# An antibody Fv against a DUF4258 protein

We began with an antibody Fv whose heavy chain (HC) and light chain (LC) both rested on the DUF4258 domain-containing protein of Haploplasma axanthum. Every structure here was predicted, and every outcome came from comparing computed interfaces, with nothing measured.

The target: MTLDECIGNIKEYDLIYILRDKNEMVWRKYALLDDDRDEIIRGLSHGDYCYGPELNYDSNKGEVWIFKKYISKYNYEFYIKITMKDDKRKCIVISLH

The starting design: VH: EVQLQQSGPVLVKPGASVKISCKASGYTFTDYYMHWVRQSNGKSLEWIGRIYPKYSLTSYKHNFKDKASLTVDKSSSTAYMELHSLTSEDSAVYYCARLPYLYWGQGTTLTVSS VL: QAVVTQESALTTSPGETVTLTCRSSTGPLDDDDAVNWVQEKPDHLFTGLIAGTTNRVPGVPARFSGSLIGDKAALTITGAQTEDEAIYFCALLTKSSIVFGGGTKLTVL

Folding the sequences together gives this model.
């Protein structure tokens, strides 16, 4: 999967968010609702790309992509880690914090 | 196999500009960011900037934004870095590198001598 | 800006296990960080060893492994060889940037 394909799939695929402490703490801090999180992820662009594709750090669960995006209304740079389930057309958001 | 072939060593005087090339092969040049890094004698590696060749999207480390200009020639799969207003502090070995896996060019030695 | 810190020099012997470490000034390194390890040999020969903190780059000998140990990223060479004498850099991948450590000179005697 190329970066262009990754960006395209981020806009088209279903977004599935992993519930983990790092994510939930930031979501509460900035009062991110479902639509707010979707807006952040759907808005990712080439300029937000940091790294990938690469094997998942913890589990060999497929390739991961890393983005960082500064959003001025939060005055905060979000760390975003995703993996794709192409066969199910799902974008798994491992990290949004 | 991924290969990055850089242009040869350069000796210039202070105030000059230089253009370093990086020819890519073994992958689709337009699909990946090309990064530029330098190593000064006795110092760590410094990231300079990157370019996404398909759209010529650039970003630079703040201290290099007036020093370096990144371009590409998509038809020859070649990335370029032009360095401006050179001083002796710019003497270093300059590398192109591709992510992921950090495939490295062989380096281009730049010497700025008065 | 983040500062990435490595041991300046380490000495080992053939057949020994040696561990190089990499620390970030911004806080503990964890599973959300991406740390690459790069080997520099004479005549400016740079080779990627470890990508994404733990993943060995294809073709890299199995004696090289990457991990997290406490708050740091680590490169472990299990059964060091004389050809492993080199400078090793860790690289912290940030937004559109790469922050390098100062490098560790490994001597194999």
């Amino acid at each position: 999967m190329t970066l262009d394909e990754c960006i395209g799939n981020i806009k088209e695929y279903d977004l599935i968010y992993i519930l983990r402490d790092k994510n939930e703490m930031v979501w509460r801090k900035y009062a991110l609702l479902d639509d707010d999180r979707d807006e952040i992820i759907r808005g990712l662009s080439h300029g937000d790309y940091c790294y990938g594709p690469e094997l998942n750090y913890d589990s060999n669960k497929g390739e991961v992509w890393i983005f960082k995006k500064y959003i001025s209304k939060y005055n905060y740079e979000f760390y975003i880690k995703i993996t794709m389930k192409d066969d199910k057309r799902k974008c798994i958001v491992i990290s949004l914090h | 196999e991924v290969q990055l072939q850089q242009s040869g060593p350069v000796l210039v005087k202070p105030g000059a500009s230089v253009k370093i090339s990086c020819k890519a092969s073994g992958y689709t040049f337009t699909d990946y960011y090309m990064h530029w890094v330098r190593q000064s004698n006795g110092k760590s590696l410094e990231w300079i900037g990157r370019i996404y060749p398909k759209y010529s999207l650039t970003s630079y480390k703040h201290n290099f934004k007036d020093k370096a200009s990144l371009t590409v020639d998509k038809s020859s799969s070649t990335a370029y870095m032009e360095l401006h207003s050179l001083t002796s502090e710019d003497s270093a070995v300059y590398y192109c590198a591709r992510l992921p896996y950090l495939y490295w060019g062989q380096g281009t030695t730049l010497t700025v001598s008065s | 800006q983040a500062v990435v810190t490595q041991e300046s020099a380490l000495t080992t012997s053939p057949g020994e296990t040696v561990t190089l470490t990499c620390r970030s000034s911004t806080g503990p390194l964890d599973d959300d960080d991406a740390v690459n390890w790069v080997q520099e040999k004479p005549d400016h020969l740079f080779t990627g060893l470890i990508a994404g903190t733990t993943n060995r780059v294809p073709g890299v000998p199995a004696r090289f492994s990457g991990s997290l140990i406490g708050d740091k990223a680590a490169l472990t060479i299990t059964g060091a060889q004389t050809e492993d004498e080199a400078i090793y850099f860790c690289a912290l991948l940030t937004k559109s940037s790469i922050v390098f450590g100062g490098g560790t000179k490994l001597t194999v005697l």

Numbering is sequential along each chain. HC Tyr33, Arg50, Tyr52 and Tyr55 gathered around target Leu3, Asp4, His46 and Tyr49. LC Asp32 faced a basic patch, target Arg20, Lys22 and Lys81, while the second LC loop lay along target Glu54, Leu55 and Tyr57. We'll call the best design at any moment the parent.

## 1. LC N55Y and LC L93V

LC N55Y with L93V seemed to leave predicted affinity about intact. Tyrosine gave up a hydrogen bond to the target's Leu55 backbone but still leaned on that residue, and valine, like leucine, met target Tyr51. The parent stayed.

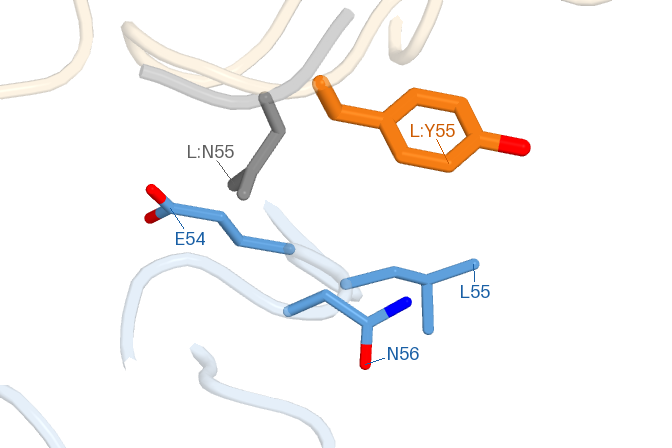
LC N55Y, old side chain gray and new orange, beside target Glu54, Leu55 and Asn56 in blue. The close-ups each come from a single predicted structure, whose polar contacts are dashed; the discussion ignores those that don't recur across predictions.

## 2. HC Y33M and HC Y52I

Following HC Y33M and Y52I, the complex showed impaired binding in the prediction. Between them, the tyrosines had covered target Leu3, His46 and Tyr49. No reliable pose emerged, so we can only suspect that this patch missed their flat rings.

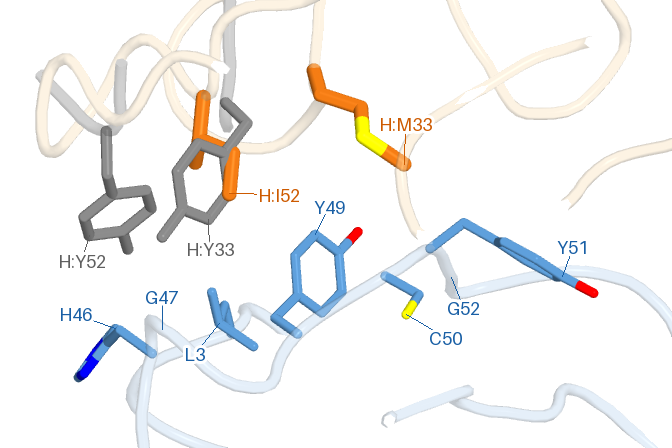
HC Y33M and Y52I, with target Leu3, His46 and Tyr49.

## 3. HC Y55I and LC L93S

Once HC Y55I and LC L93S were in the sequence, expected affinity was essentially unchanged. Isoleucine lost the hydrogen bond to target Asp4 and only grazed His46, while serine hardly reached target Tyr51. Apparently those contacts were dispensable, but neither mutation was kept.

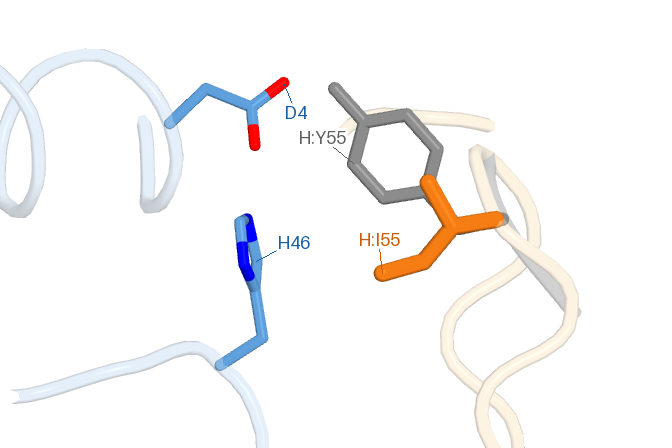
HC Y55I near target Asp4 and His46.

## 4. LC D32M and LC K95Y

The LC D32M and K95Y variant, the prediction suggested, might well bind as tightly as the parent. Methionine lay against target Tyr79 and His97 but surrendered the salt bridges to Arg20, Lys22 and Lys81. Tyrosine still touched target Lys68, without lysine's bridge to Glu77. Perhaps those charge pairs barely repaid the cost of shedding water. The parent remained.

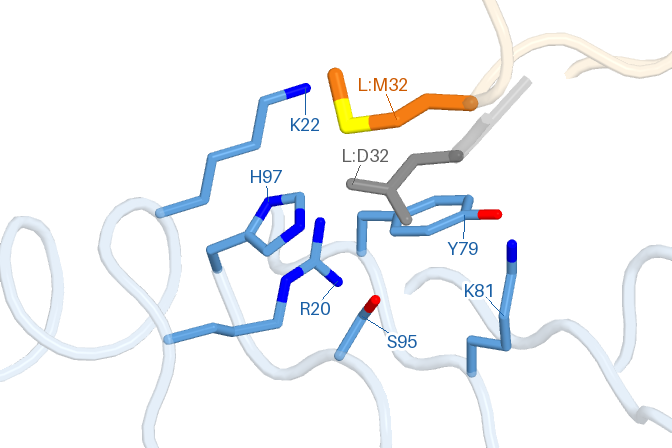
LC D32M among target Arg20, Lys22, Tyr79, Lys81 and His97.

## 5. HC Y33F and HC Y52K

With HC Y33F and Y52K on the binder, computed affinity fell far below the parent's. Phenylalanine lacked the hydroxyl for bonding to the target's His46 backbone, and lysine brought charge where a ring had covered target Leu3 and His46. Either could have hurt; the pose was too uncertain to say.

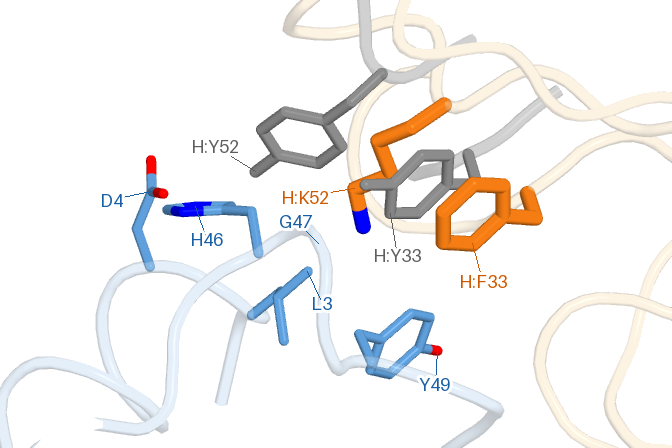
HC Y33F and Y52K, with target Leu3, Asp4, His46 and Tyr49.

## 6. HC D31S and LC D33Y

In the HC D31S and LC D33Y variant, predicted recognition of the target was about the same. Serine took over the contact with target Thr2, and tyrosine, like aspartate before it, merely brushed target Tyr79. Both positions looked tolerant, and the starting design was still the parent.

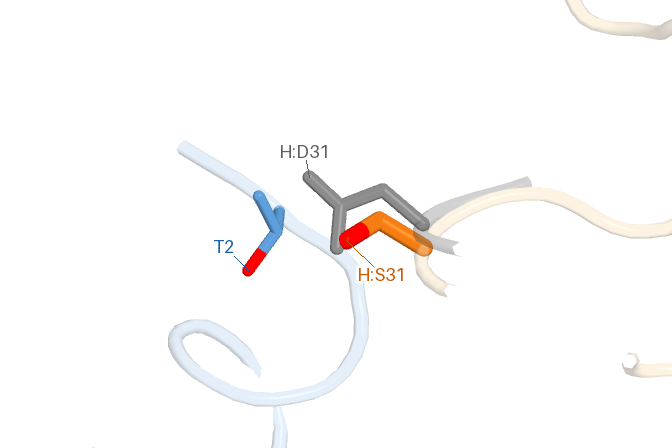
HC D31S beside target Thr2.

## 7. HC R50F and HC P100Q

HC R50F with P100Q seemed to diminish predicted affinity sharply. Arginine had hydrogen-bonded to the backbone of target Gly47 and Tyr49, which a phenylalanine side chain cannot do, whereas proline had only skimmed target Gly52 and Pro53. That made arginine's loss the likelier cause, though we had no trustworthy pose to check.

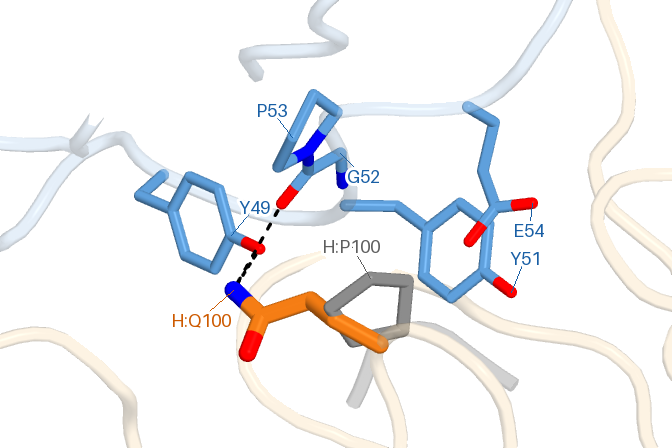
HC P100Q near target Tyr49, Gly52 and Pro53.

## 8. HC P100V and LC D31N

Following HC P100V and LC D31N, the modelled complex showed improved binding. Valine lightly touched target Tyr49, Gly52 and Pro53, and its neighbour, HC Tyr101, now settled against target Leu55. Asparagine kept the backbone hydrogen bond to target Lys81 but let go of Tyr57. Removing proline may have let the HC loop adjust, although neither mutation was tested alone. Both entered the new parent.

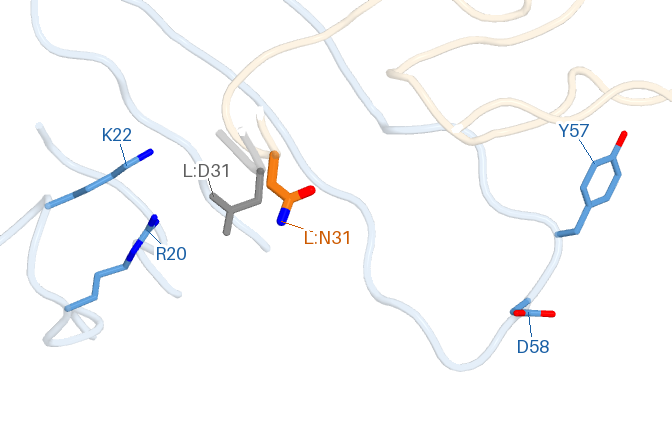
LC D31N, with target Arg20, Lys22, Tyr57 and Asp58.

## 9. HC Y33W and LC A34V

Once HC Y33W and LC A34V were in place, predicted affinity was higher. Tryptophan gave up target Leu3 and the hydrogen bond to the His46 backbone, resting instead against His46 and Tyr49. Valine pressed on target Tyr51, which alanine had scarcely reached in the parent. Larger nonpolar surfaces plausibly fitted these rings better, and this design became the parent.

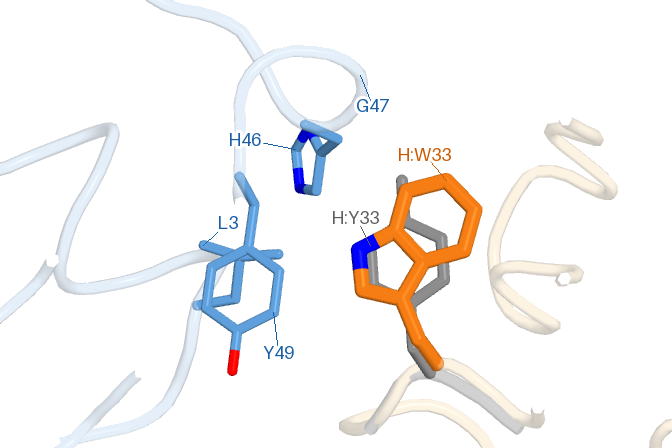
HC Y33W beside target Leu3, His46, Gly47 and Tyr49.

## 10. HC V100P and HC L102F

The HC V100P and L102F variant was expected to bind far less tightly than the parent. The restored proline met target Tyr51, but HC Tyr101 and LC Ala51 both came off target Leu55. Neither leucine nor phenylalanine at HC position 102 held a lasting target contact, so any effect there was presumably indirect.

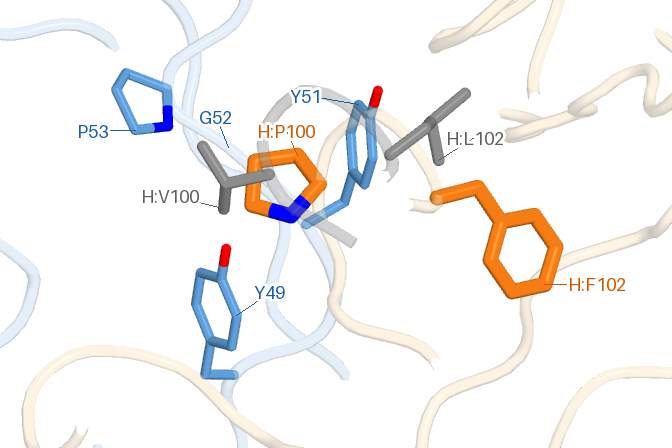
HC V100P and L102F, with target Tyr49, Tyr51, Gly52 and Pro53.

## 11. HC V100P and LC D33N

With HC V100P and LC D33N on the binder, computed affinity decreased relative to the parent. Again proline met target Tyr51, and again the same Leu55 contacts vanished, while LC position 33 had no stable contact before or after. The repetition pointed toward proline, and the milder drop hinted that HC L102F had done harm of its own.

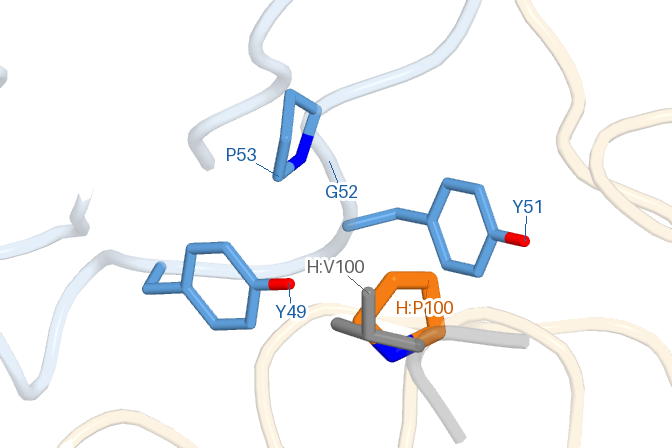
HC V100P near target Tyr49, Tyr51, Gly52 and Pro53.

## 12. HC L99N and HC L102F

In the HC L99N and L102F variant, predicted recognition was much poorer. Neither leucine had consistently touched the target. Asparagine gained a hydrogen bond to the target's Cys50 backbone, yet LC Ala51 left target Leu55, and LC Gly52 lost its bond to target Tyr51. Perhaps the leucines had supported the binding loops from within.

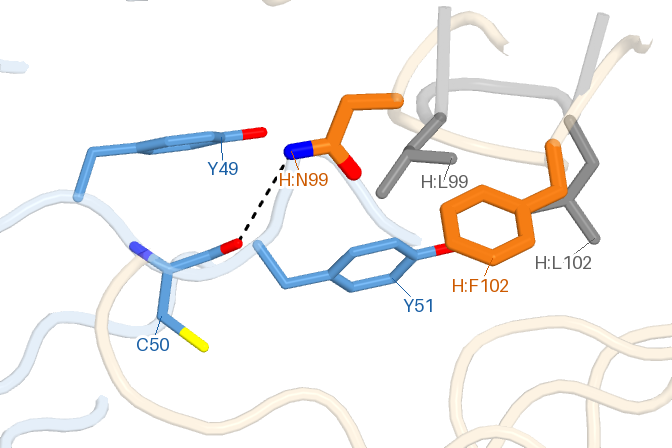
HC L99N and L102F, with target Tyr49, Cys50 and Tyr51.

## 13. HC R50Q and HC Y55A

HC R50Q with Y55A appeared to weaken modelled affinity greatly. The shorter glutamine lost the backbone bonds to target Gly47 and Tyr49, alanine abandoned target Asp4 and His46, and HC Trp33 also slipped off His46. Since HC position 55 had tolerated isoleucine earlier, suspicion fell mainly on losing arginine.

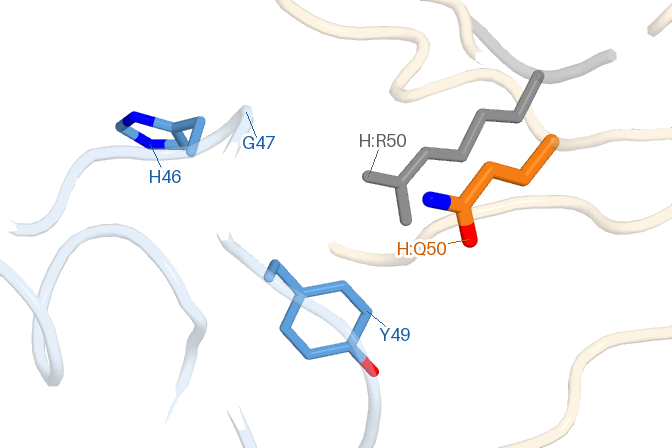
HC R50Q beside target His46, Gly47 and Tyr49.

## 14. HC R50Y and HC Y55L

Following HC R50Y and Y55L, predicted binding was severely impaired. No dependable pose was found, but leucine had no hydroxyl for target Asp4, and tyrosine probably could not reproduce arginine's hold on the target backbone.

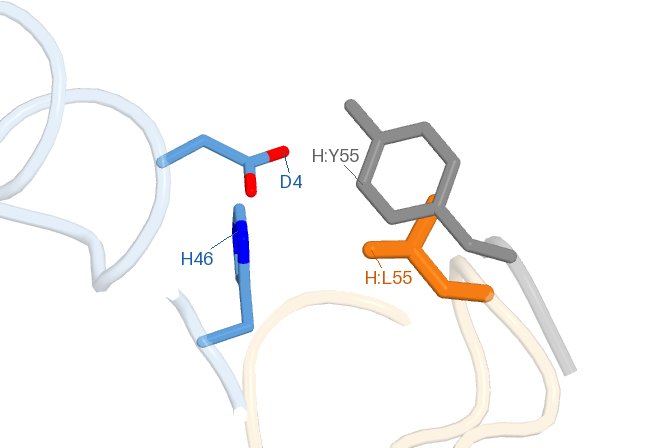
HC Y55L near target Asp4 and His46.

## 15. LC G52L and LC N55S

Once LC G52L and N55S were introduced, expected affinity was lower. Leucine lay against target Tyr51 and Glu54 but lost glycine's backbone hydrogen bond to Tyr51. Serine hardly reached target Glu54, to which asparagine had bonded. The added packing apparently did not make up for those polar contacts, and the parent stood.

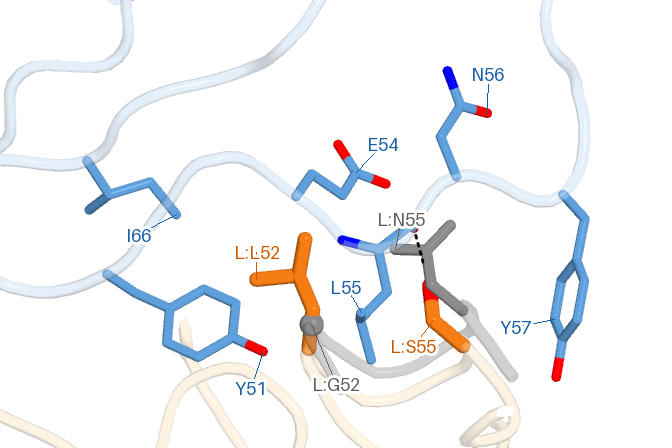
LC G52L and N55S, with target Tyr51, Glu54, Leu55 and Asn56.

## What this target wants

The best overall was design 9, carrying HC Y33W and P100V with LC D31N and A34V. It had a confidently modelled interface and was predicted to bind far better than the start.

Its sequence: VH: EVQLQQSGPVLVKPGASVKISCKASGYTFTDYWMHWVRQSNGKSLEWIGRIYPKYSLTSYKHNFKDKASLTVDKSSSTAYMELHSLTSEDSAVYYCARLVYLYWGQGTTLTVSS VL: QAVVTQESALTTSPGETVTLTCRSSTGPLDNDDVVNWVQEKPDHLFTGLIAGTTNRVPGVPARFSGSLIGDKAALTITGAQTEDEAIYFCALLTKSSIVFGGGTKLTVL

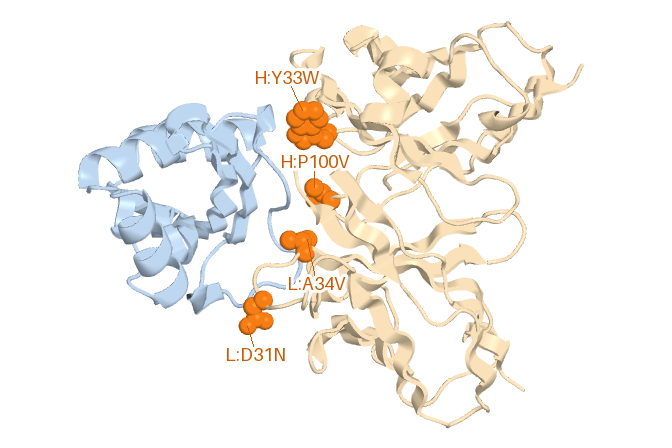
The whole final complex, target pale blue and binder pale orange, with side chains that differ from the start as orange spheres.

So what should we take away? On the HC, the predictions favored arginine at 50, bonding to the backbone of target Gly47 and Tyr49, with tryptophan at 33 and tyrosine at 52 around target His46. They also favored HC Val100, with HC Tyr101 reaching target Leu55. On the LC, they preferred valine at 34 against target Tyr51, glycine at 52, and asparagine at 55 bonding to target Glu54. The salt bridges of LC Asp32 and Lys95 looked replaceable.

The predictions argued against replacing HC Arg50, stripping the rings from HC 33 and 52, restoring proline at HC 100, or disturbing HC Leu99 and Leu102. Because mutations always came in pairs, each of these single-position preferences remains an inference.